The starting design is a nanobody that lies along a helix near the N-terminus of its target, a thioesterase domain-containing protein from Tremellales fungi. All structures and outcomes described here are computed, not measured, and residues are numbered sequentially along each chain, without an antibody scheme.

Target sequence: MKPTAEQEALWQSVATMAVYGRDAVRTMRLIETDEVPKADDRGRRRVEGYTIAWEGRVLEDWTNIVGTLHGAASAWIVDTCTSAAMVAIHTDTFWGPPMMAGMTLSMELQYLHAAPLGTKLKIAVTILKCTETLAILRCEITDLETGKLFVVGNHLKTWKPLKAKL

Starting nanobody: QVQLQESGGGLVQPGGSLRLSCAASGSVGGIFVQGWYRQPPGKQREWVATINTEDRERYADSVKGRFAISRDNAKNTVYLQMNDLKPEDTAVYYCNATTFFRFSWGQGTQVTVSS

Computed backbone of the complex, before any changes:
Amino acid sequence: MKPTAEQEALWQSVATMAVYGRDAVRTMRLIETDEVPKADDRGRRRVEGYTIAWEGRVLEDWTNIVGTLHGAASAWIVDTCTSAAMVAIHTDTFWGPPMMAGMTLSMELQYLHAAPLGTKLKIAVTILKCTETLAILRCEITDLETGKLFVVGNHLKTWKPLKAKL
Amino acid sequence: QVQLQESGGGLVQPGGSLRLSCAASGSVGGIFVQGWYRQPPGKQREWVATINTEDRERYADSVKGRFAISRDNAKNTVYLQMNDLKPEDTAVYYCNATTFFRFSWGQGTQVTVSS
């Protein structure tokens, strides 16, 4: 469904704080989001299956030498959009208090098809799992017009610092 | 808490200019993004422009090149300079401030572009 004014303002605040990749963020628009589930008495939401999506575009400065979306740019998109999904569902007491998008533990991408310069993208994020300290998010980057799948990403996030094992 | 007050709205002819102001008071030290939104008649509130504490600006496509957002840190005030106004710019304009956990909204100021 269409974003509310509050969901739009949250995205625009996240986008306005961006430093790395801010040229790409300028072309991105929040286009779809689920209603954010109510928090329970402990400040936790039931967020498995929550979906949020943006449109974007393959920018010239984000292409590889053959004129398609650079693999590193795809990783940035996955990182940024899955992190924004965590911001969208946070509460005062859960999921990275105070209001952190969490930290990346791992991110894995599969590059299925090349996205040419100028292609309009749909970037859809689904929360697959969310515990008190961990989330697993899936991101799909598709052609907005045709639905052709370019990239699938999986992102494991945590909202506590990793303890050193060394 | 942050309190926001908009001013500078009014009636203007197409092609004209207005400058909106948004004064912030209260716990202003926690603000990291400020912006302008507008609600056209019968429509949802929509994003117009935002600025962060390093003066990095972003604009909606519909206003890019015509509107300019700026800050005066000494006055805790954010401005929206609106040039080349069109009837489509008619709306109540709201300023917004974002802190860690909260949005603060102003009460809004009416801008009417009509011949």
């Amino acid at each position: 469904m269409k974003p509310t004014a509050e969901q739009e303002a949250l995205w625009q605040s996240v986008a306005t704080m961006a430093v790395y990749g801010r040229d790409a963020v300028r072309t991105m628009r929040l286009i779809e989001t689920d209603e954010v589930p109510k928090a329970d008495d402990r400040g936790r939401r039931r967020v498995e299956g929550y979906t949020i999506a943006w449109e974007g575009r393959v920018l010239e400065d984000w292409t590889n030498i053959v004129g398609t979306l650079h693999g590193a740019a795809s990783a940035w998109i996955v990182d940024t959009c899955t992190s924004a999904a965590m911001v969208a569902i946070h509460t005062d007491t859960f999921w990275g208090p105070p209001m952190m998008a969490g930290m990346t533990l791992s991110m894995e991408l599969q590059y299925l098809h090349a996205a040419p310069l100028g292609t309009k993208l749909k970037i859809a994020v689904t929360i697959l799992k969310c515990t008190e300290t961990l989330a697993i998010l899936r991101c799909e980057i598709t052609d907005l017009e045709t639905g052709k799948l370019f990239v699938v990403g999986n992102h494991l996030k945590t909202w506590k610092p990793l303890k050193a094992k060394l | 808490q942050v309190q926001l007050q908009e001013s500078g709205g009014g009636l203007v002819q197409p092609g004209g200019s207005l400058r909106l102001s948004c004064a912030a008071s209260g716990s202003v030290g926690g603000i990291f993004v400020q912006g302008w939104y507008r609600q056209p008649p019968g429509k949802q509130r929509e994003w117009v422009a935002t600025i962060n504490t390093e003066d990095r600006e972003r604009y909606a496509d519909s206003v890019k090149g015509r509107f300019a957002i700026s800050r005066d840190n000494a006055k805790n005030t954010v401005y929206l300079q609106m040039n080349d106004l069109k009837p489509e710019d008619t709306a109540v304009y709201y300023c917004n401030a974002t802190t860690f956990f909260r949005f603060s909204w102003g009460q809004g100021t009416q801008v009417t572009v009509s011949s």

The binder's CDR3 and framework cover the early turns of the helix, with Phe103 against target Glu6, Ala9 and Leu10, and Thr98 hydrogen-bonded to target Ser13. Further along, CDR1 meets target Met17, while Thr50, Asn52 and Arg58 of CDR2 gather around target Thr16. Each trial mutates the working design, the best so far, and is compared with it.

The first trial, p.Phe103Tyr, is predicted to weaken binding greatly. The variant cannot be placed reliably, so its contacts are unknown. Tyrosine adds only a hydroxyl to this CDR3 ring, which suggests that the patch around target Ala9 and Leu10 has no room or partner for it.

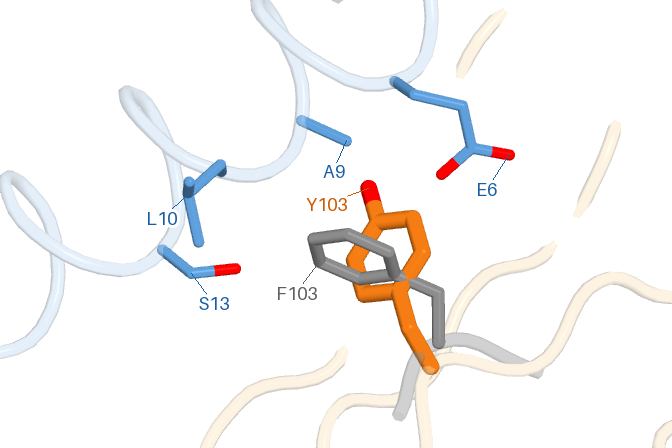
Close-up of p.Phe103Tyr on the earlier design's pose near target Glu6, Ala9 and Leu10, with the old side chain gray, the new one orange and target residues blue. Throughout, dashed lines are the polar contacts of just the one model drawn; only those that persist from model to model count as bonds in the text.

Next, p.Val33Pro + p.Phe103Leu is predicted to bind far worse, with no dependable pose. Val33 in CDR1 had rested against target Ser13, Thr16 and Met17. Proline removes a backbone NH and restricts the chain, but this trial alone cannot separate the two mutations.

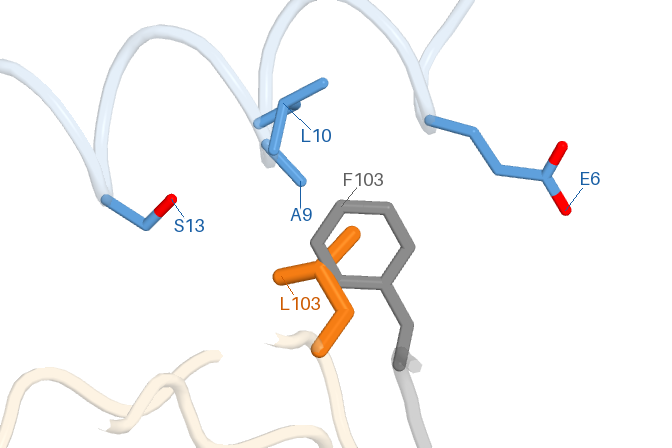
The p.Phe103Leu mutation beside target Glu6, Ala9, Leu10 and Ser13.

In CDR2, p.Asn52Tyr + p.Arg56Ala is predicted to be severely damaging, and the placement becomes uncertain. Asn52 had hydrogen-bonded to the backbone of target Thr16, a bond that a long aromatic side chain would struggle to reproduce. Alanine removes a possible repulsion from target Arg22, but also most of the side chain that touched it and Val19.

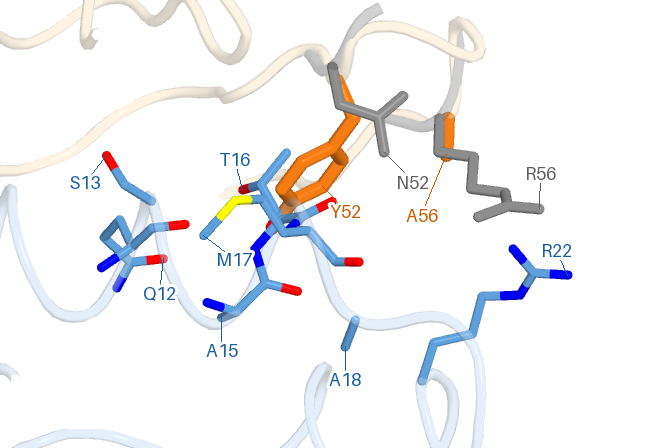
The p.Asn52Tyr + p.Arg56Ala variant on the earlier pose, with target Thr16, Met17 and Arg22.

The pair p.Arg58Leu + p.Phe101Tyr is predicted to be tolerated, with little net change. Leu58 gives up arginine's hydrogen bond to target Gln12 and lies against Thr16 and Arg26, while the CDR3 ring at 101 trades target Asp92 for Pro97. Both sites may be adaptable, or their effects may cancel. The starting design stays in place.

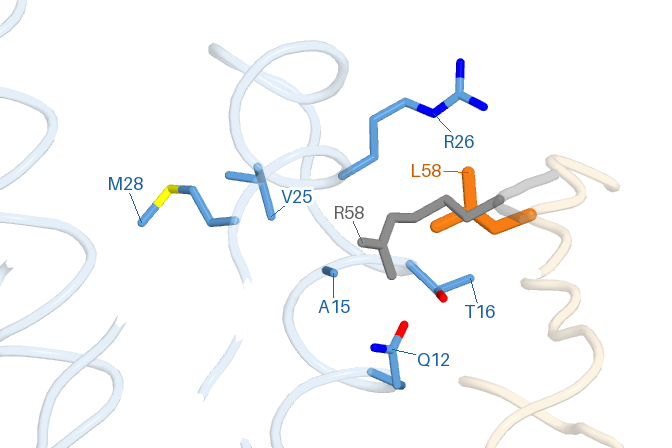
The p.Arg58Leu mutation among target Gln12, Thr16 and Arg26.

With p.Thr50Ile + p.Phe103Gln, predicted binding is sharply impaired and no trustworthy pose emerges. Isoleucine lacks the hydroxyl with which Thr50 bonded to target Thr16, and glutamine brings a polar amide to the largely nonpolar patch at target Ala9 and Leu10. Either could be responsible.

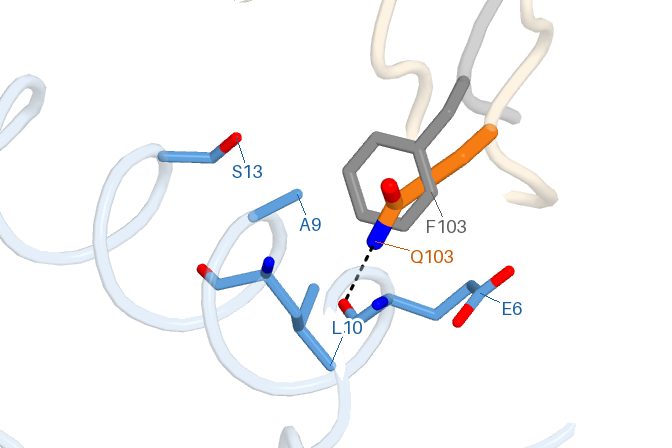
The p.Phe103Gln mutation next to target Glu6, Ala9 and Leu10.

The CDR1 mutation p.Phe32Ile leaves predicted binding about the same and is not adopted. Isoleucine touches target Met17 as phenylalanine did, although binder Arg56 loses its contact with target Val19. An aromatic ring seems unnecessary at position 32.

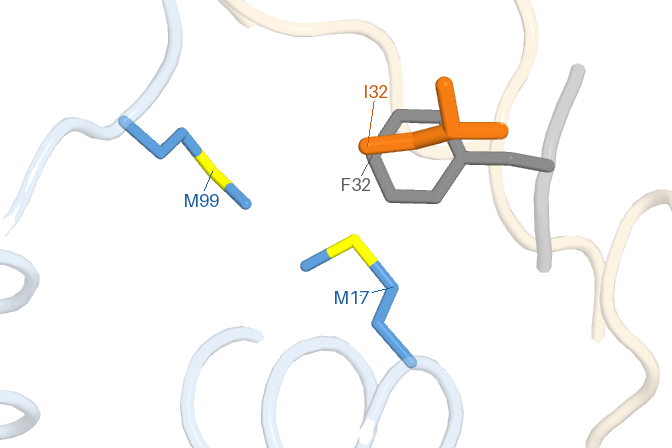
The p.Phe32Ile mutation with target Met17 and Met99.

On its own, p.Phe103Leu is predicted to strengthen binding, and it enters the working design. Leucine meets the same target residues, Glu6, Ala9 and Leu10, so the contacts do not explain the gain. A smaller, branched hydrocarbon may simply fit the helix better. The result also points to Pro33 as the likely problem in the earlier pairing.

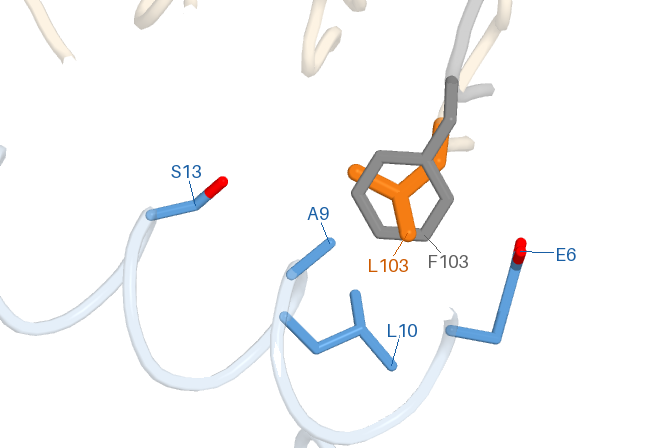
Close-up of p.Phe103Leu against target Glu6, Ala9 and Leu10.

The combination p.Asn52Tyr + p.Arg58Trp is predicted to impair binding heavily, leaving the pose unresolved. Two bulky rings replace side chains that hydrogen-bonded to target Thr16 and, in the case of Arg58, Gln12. Tyr52 has now appeared in two large predicted losses, which casts suspicion on it, though it is never tested alone.

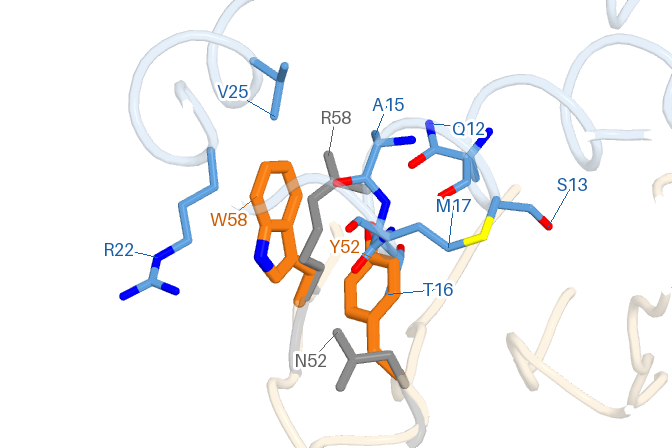
The p.Asn52Tyr + p.Arg58Trp variant on the earlier pose, around target Gln12, Ala15 and Thr16.

In CDR3, p.Thr98Gly + p.Leu103Glu is predicted to bind much worse and cannot be positioned with confidence. Glycine removes the side chain that met target Ser13 and may loosen the loop. Glutamate sets a negative charge beside target Glu6 and nonpolar Leu10, another plausible cost.

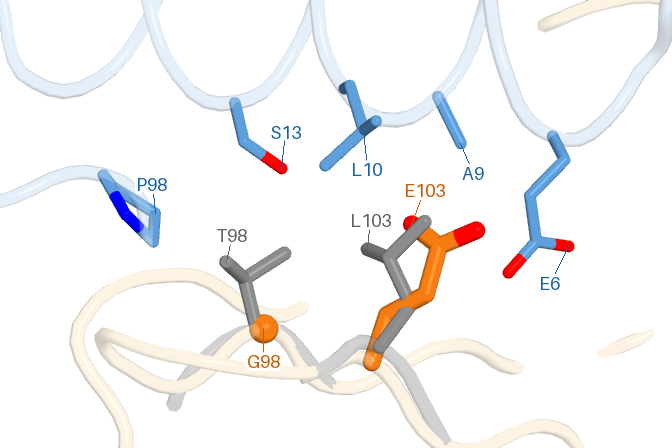
The p.Thr98Gly + p.Leu103Glu variant on the earlier pose, near target Glu6, Leu10 and Ser13.

The single mutation p.Thr98Lys is predicted to be highly damaging, again without a reliable pose. Threonine sat directly against target Ser13 and hydrogen-bonded to it. A long, charged side chain may be hard to accommodate so close to the helix.

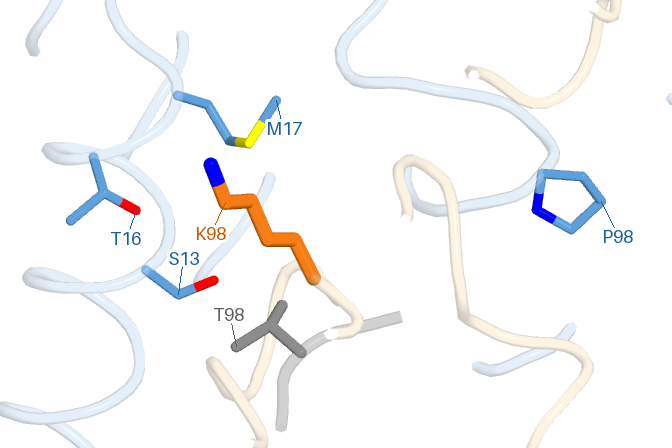
The p.Thr98Lys mutation by target Ser13, Thr16 and Met17.

For p.Phe32Lys + p.Arg58Asn, the prediction is improved binding, and both mutations are carried forward. Lys32 still touches target Met17. Asn58 drops the hydrogen bond to target Gln12, keeps one to Thr16 and gains one to Arg26, for which a neutral amide is a better partner than another arginine. Elsewhere, binder Phe101 reaches target Leu10 and Ser13, binder Gln44 bonds to the backbone of target Pro3, and binder Phe100 leaves target Met99 and Met100. Neither mutation can be credited alone.

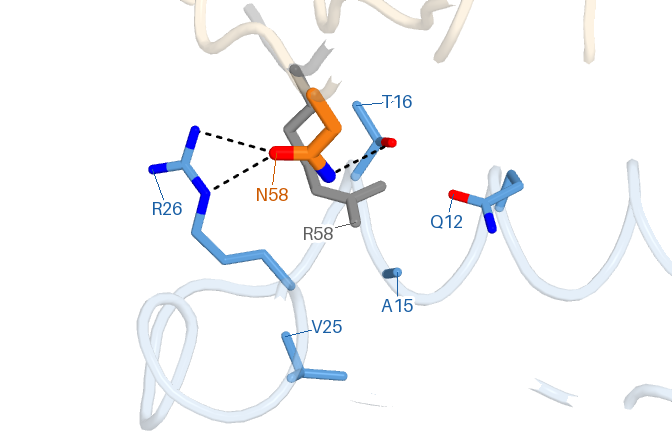
The p.Arg58Asn mutation with target Gln12, Thr16 and Arg26.

The trial p.Asn58Asp + p.Leu103Arg is predicted to weaken binding drastically, and the pose is in doubt. On charge alone, aspartate might suit target Arg26 and arginine target Glu6. However, aspartate cannot donate hydrogen bonds as the amide can, and arginine puts a large, charged group where leucine covered target Ala9. Either cost might outweigh the attraction.

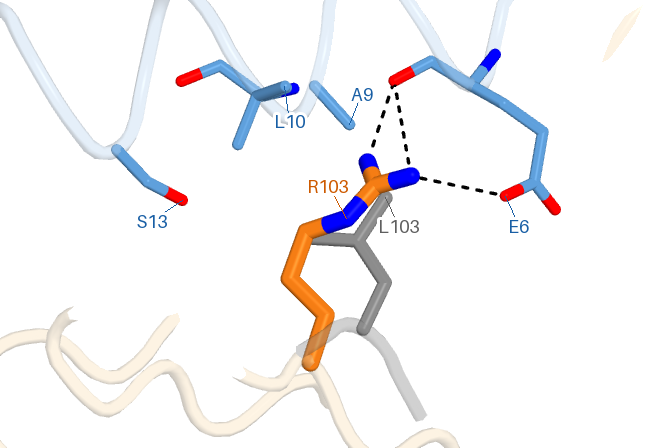
The p.Leu103Arg mutation beside target Glu6, Ala9 and Leu10.

By itself, p.Asn58Lys is predicted to bind worse. Lysine behaves much like the original arginine, bonding to target Gln12 and lying over Ala15 and Thr16, while asparagine's hydrogen bonds to Thr16 and Arg26 disappear. So does the bond from binder Gln44 to target Pro3. A short, neutral polar group seems to suit this site better than a long, positive one.

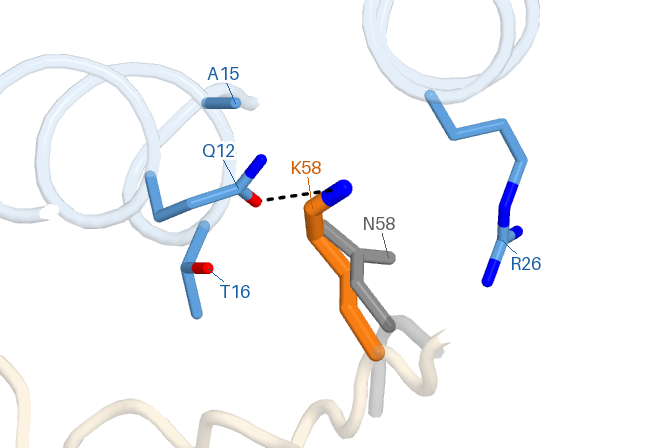
The p.Asn58Lys mutation among target Gln12, Ala15, Thr16 and Arg26.

Together, p.Val33Thr + p.Phe100Tyr are predicted to impair binding. Thr33 gains a hydrogen bond to target Ser13 but loses touch with Thr16, and Tyr100 in CDR3 only grazes target Pro97, which phenylalanine lay against. Binder Thr50 and Asn58 also lose their hydrogen bonds to target Thr16. Disruption around that residue may cost more than the new bond returns, though the mutation responsible is unclear.

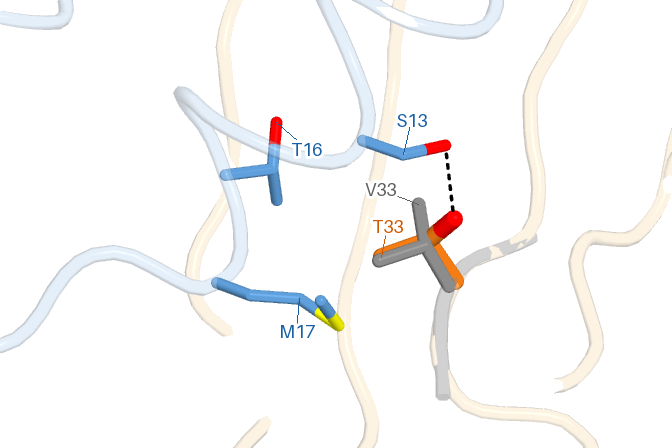
The p.Val33Thr mutation with target Ser13, Thr16 and Met17.

The CDR3 pair p.Thr98His + p.Phe101Ser is predicted to be advantageous and joins the working design. His98 gives up the hydrogen bond to target Ser13 and rests against Leu10 and Ser13. Ser101 abandons phenylalanine's broad nonpolar contact and hydrogen-bonds to target Asp92. Binder Phe100 now occupies much of the vacated surface, including target Leu10, Val14, Met17 and Met100, so the gain may come from a rearranged loop rather than either mutation alone. Meanwhile, Lys32 leaves target Met17, and Asn58 exchanges its bond to target Thr16 for one to the Ala15 backbone.

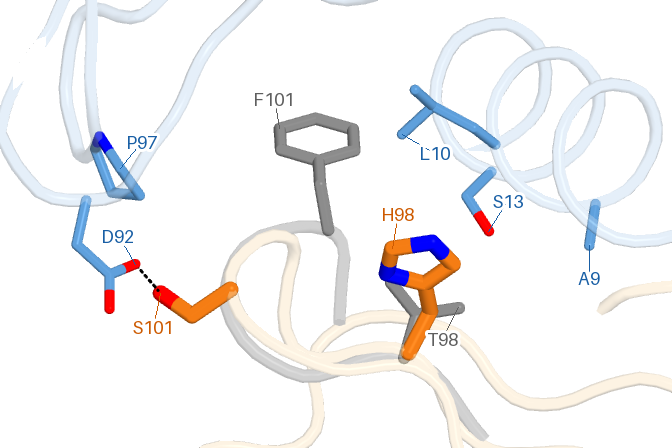
Close-up of p.Thr98His + p.Phe101Ser, with the old binder laid onto the new pose, near target Leu10, Ser13 and Asp92.

This last variant is the best overall. It carries p.Phe32Lys + p.Arg58Asn + p.Thr98His + p.Phe101Ser + p.Phe103Leu, has a confidently modelled interface and is predicted to bind far better than the starting design.

Final nanobody: QVQLQESGGGLVQPGGSLRLSCAASGSVGGIKVQGWYRQPPGKQREWVATINTEDRENYADSVKGRFAISRDNAKNTVYLQMNDLKPEDTAVYYCNAHTFSRLSWGQGTQVTVSS

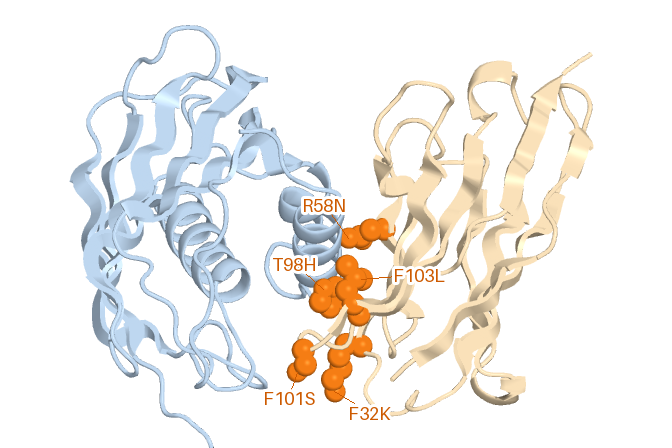
The whole final complex, with the target pale blue, the binder pale orange and the side chains that differ from the start as orange spheres.

For this target, the predictions favor nonpolar cover along the helix, accompanied by short hydrogen-bonding side chains. Binder position 103 does best with leucine over target Ala9, flanked by framework Tyr37 and Trp105. A phenylalanine from CDR3 covers target Leu10, Val14 and Met17, and in the best design this is Phe100, accompanied by His98 against the helix and Ser101 bonded to target Asp92. Around target Thr16, the predictions favor keeping Val33, Thr50 and Asn52, with a neutral amide at 58 reaching target Arg26. Position 32 appears permissive.

The clearest things to avoid are tyrosine at 103, lysine at 98 or 58 and, by inference, proline at 33. Other polar or charged residues at 103, bulky rings in CDR2 and the loss of the Thr50 hydroxyl also accompany large predicted losses, although only in combinations that leave their individual effects uncertain.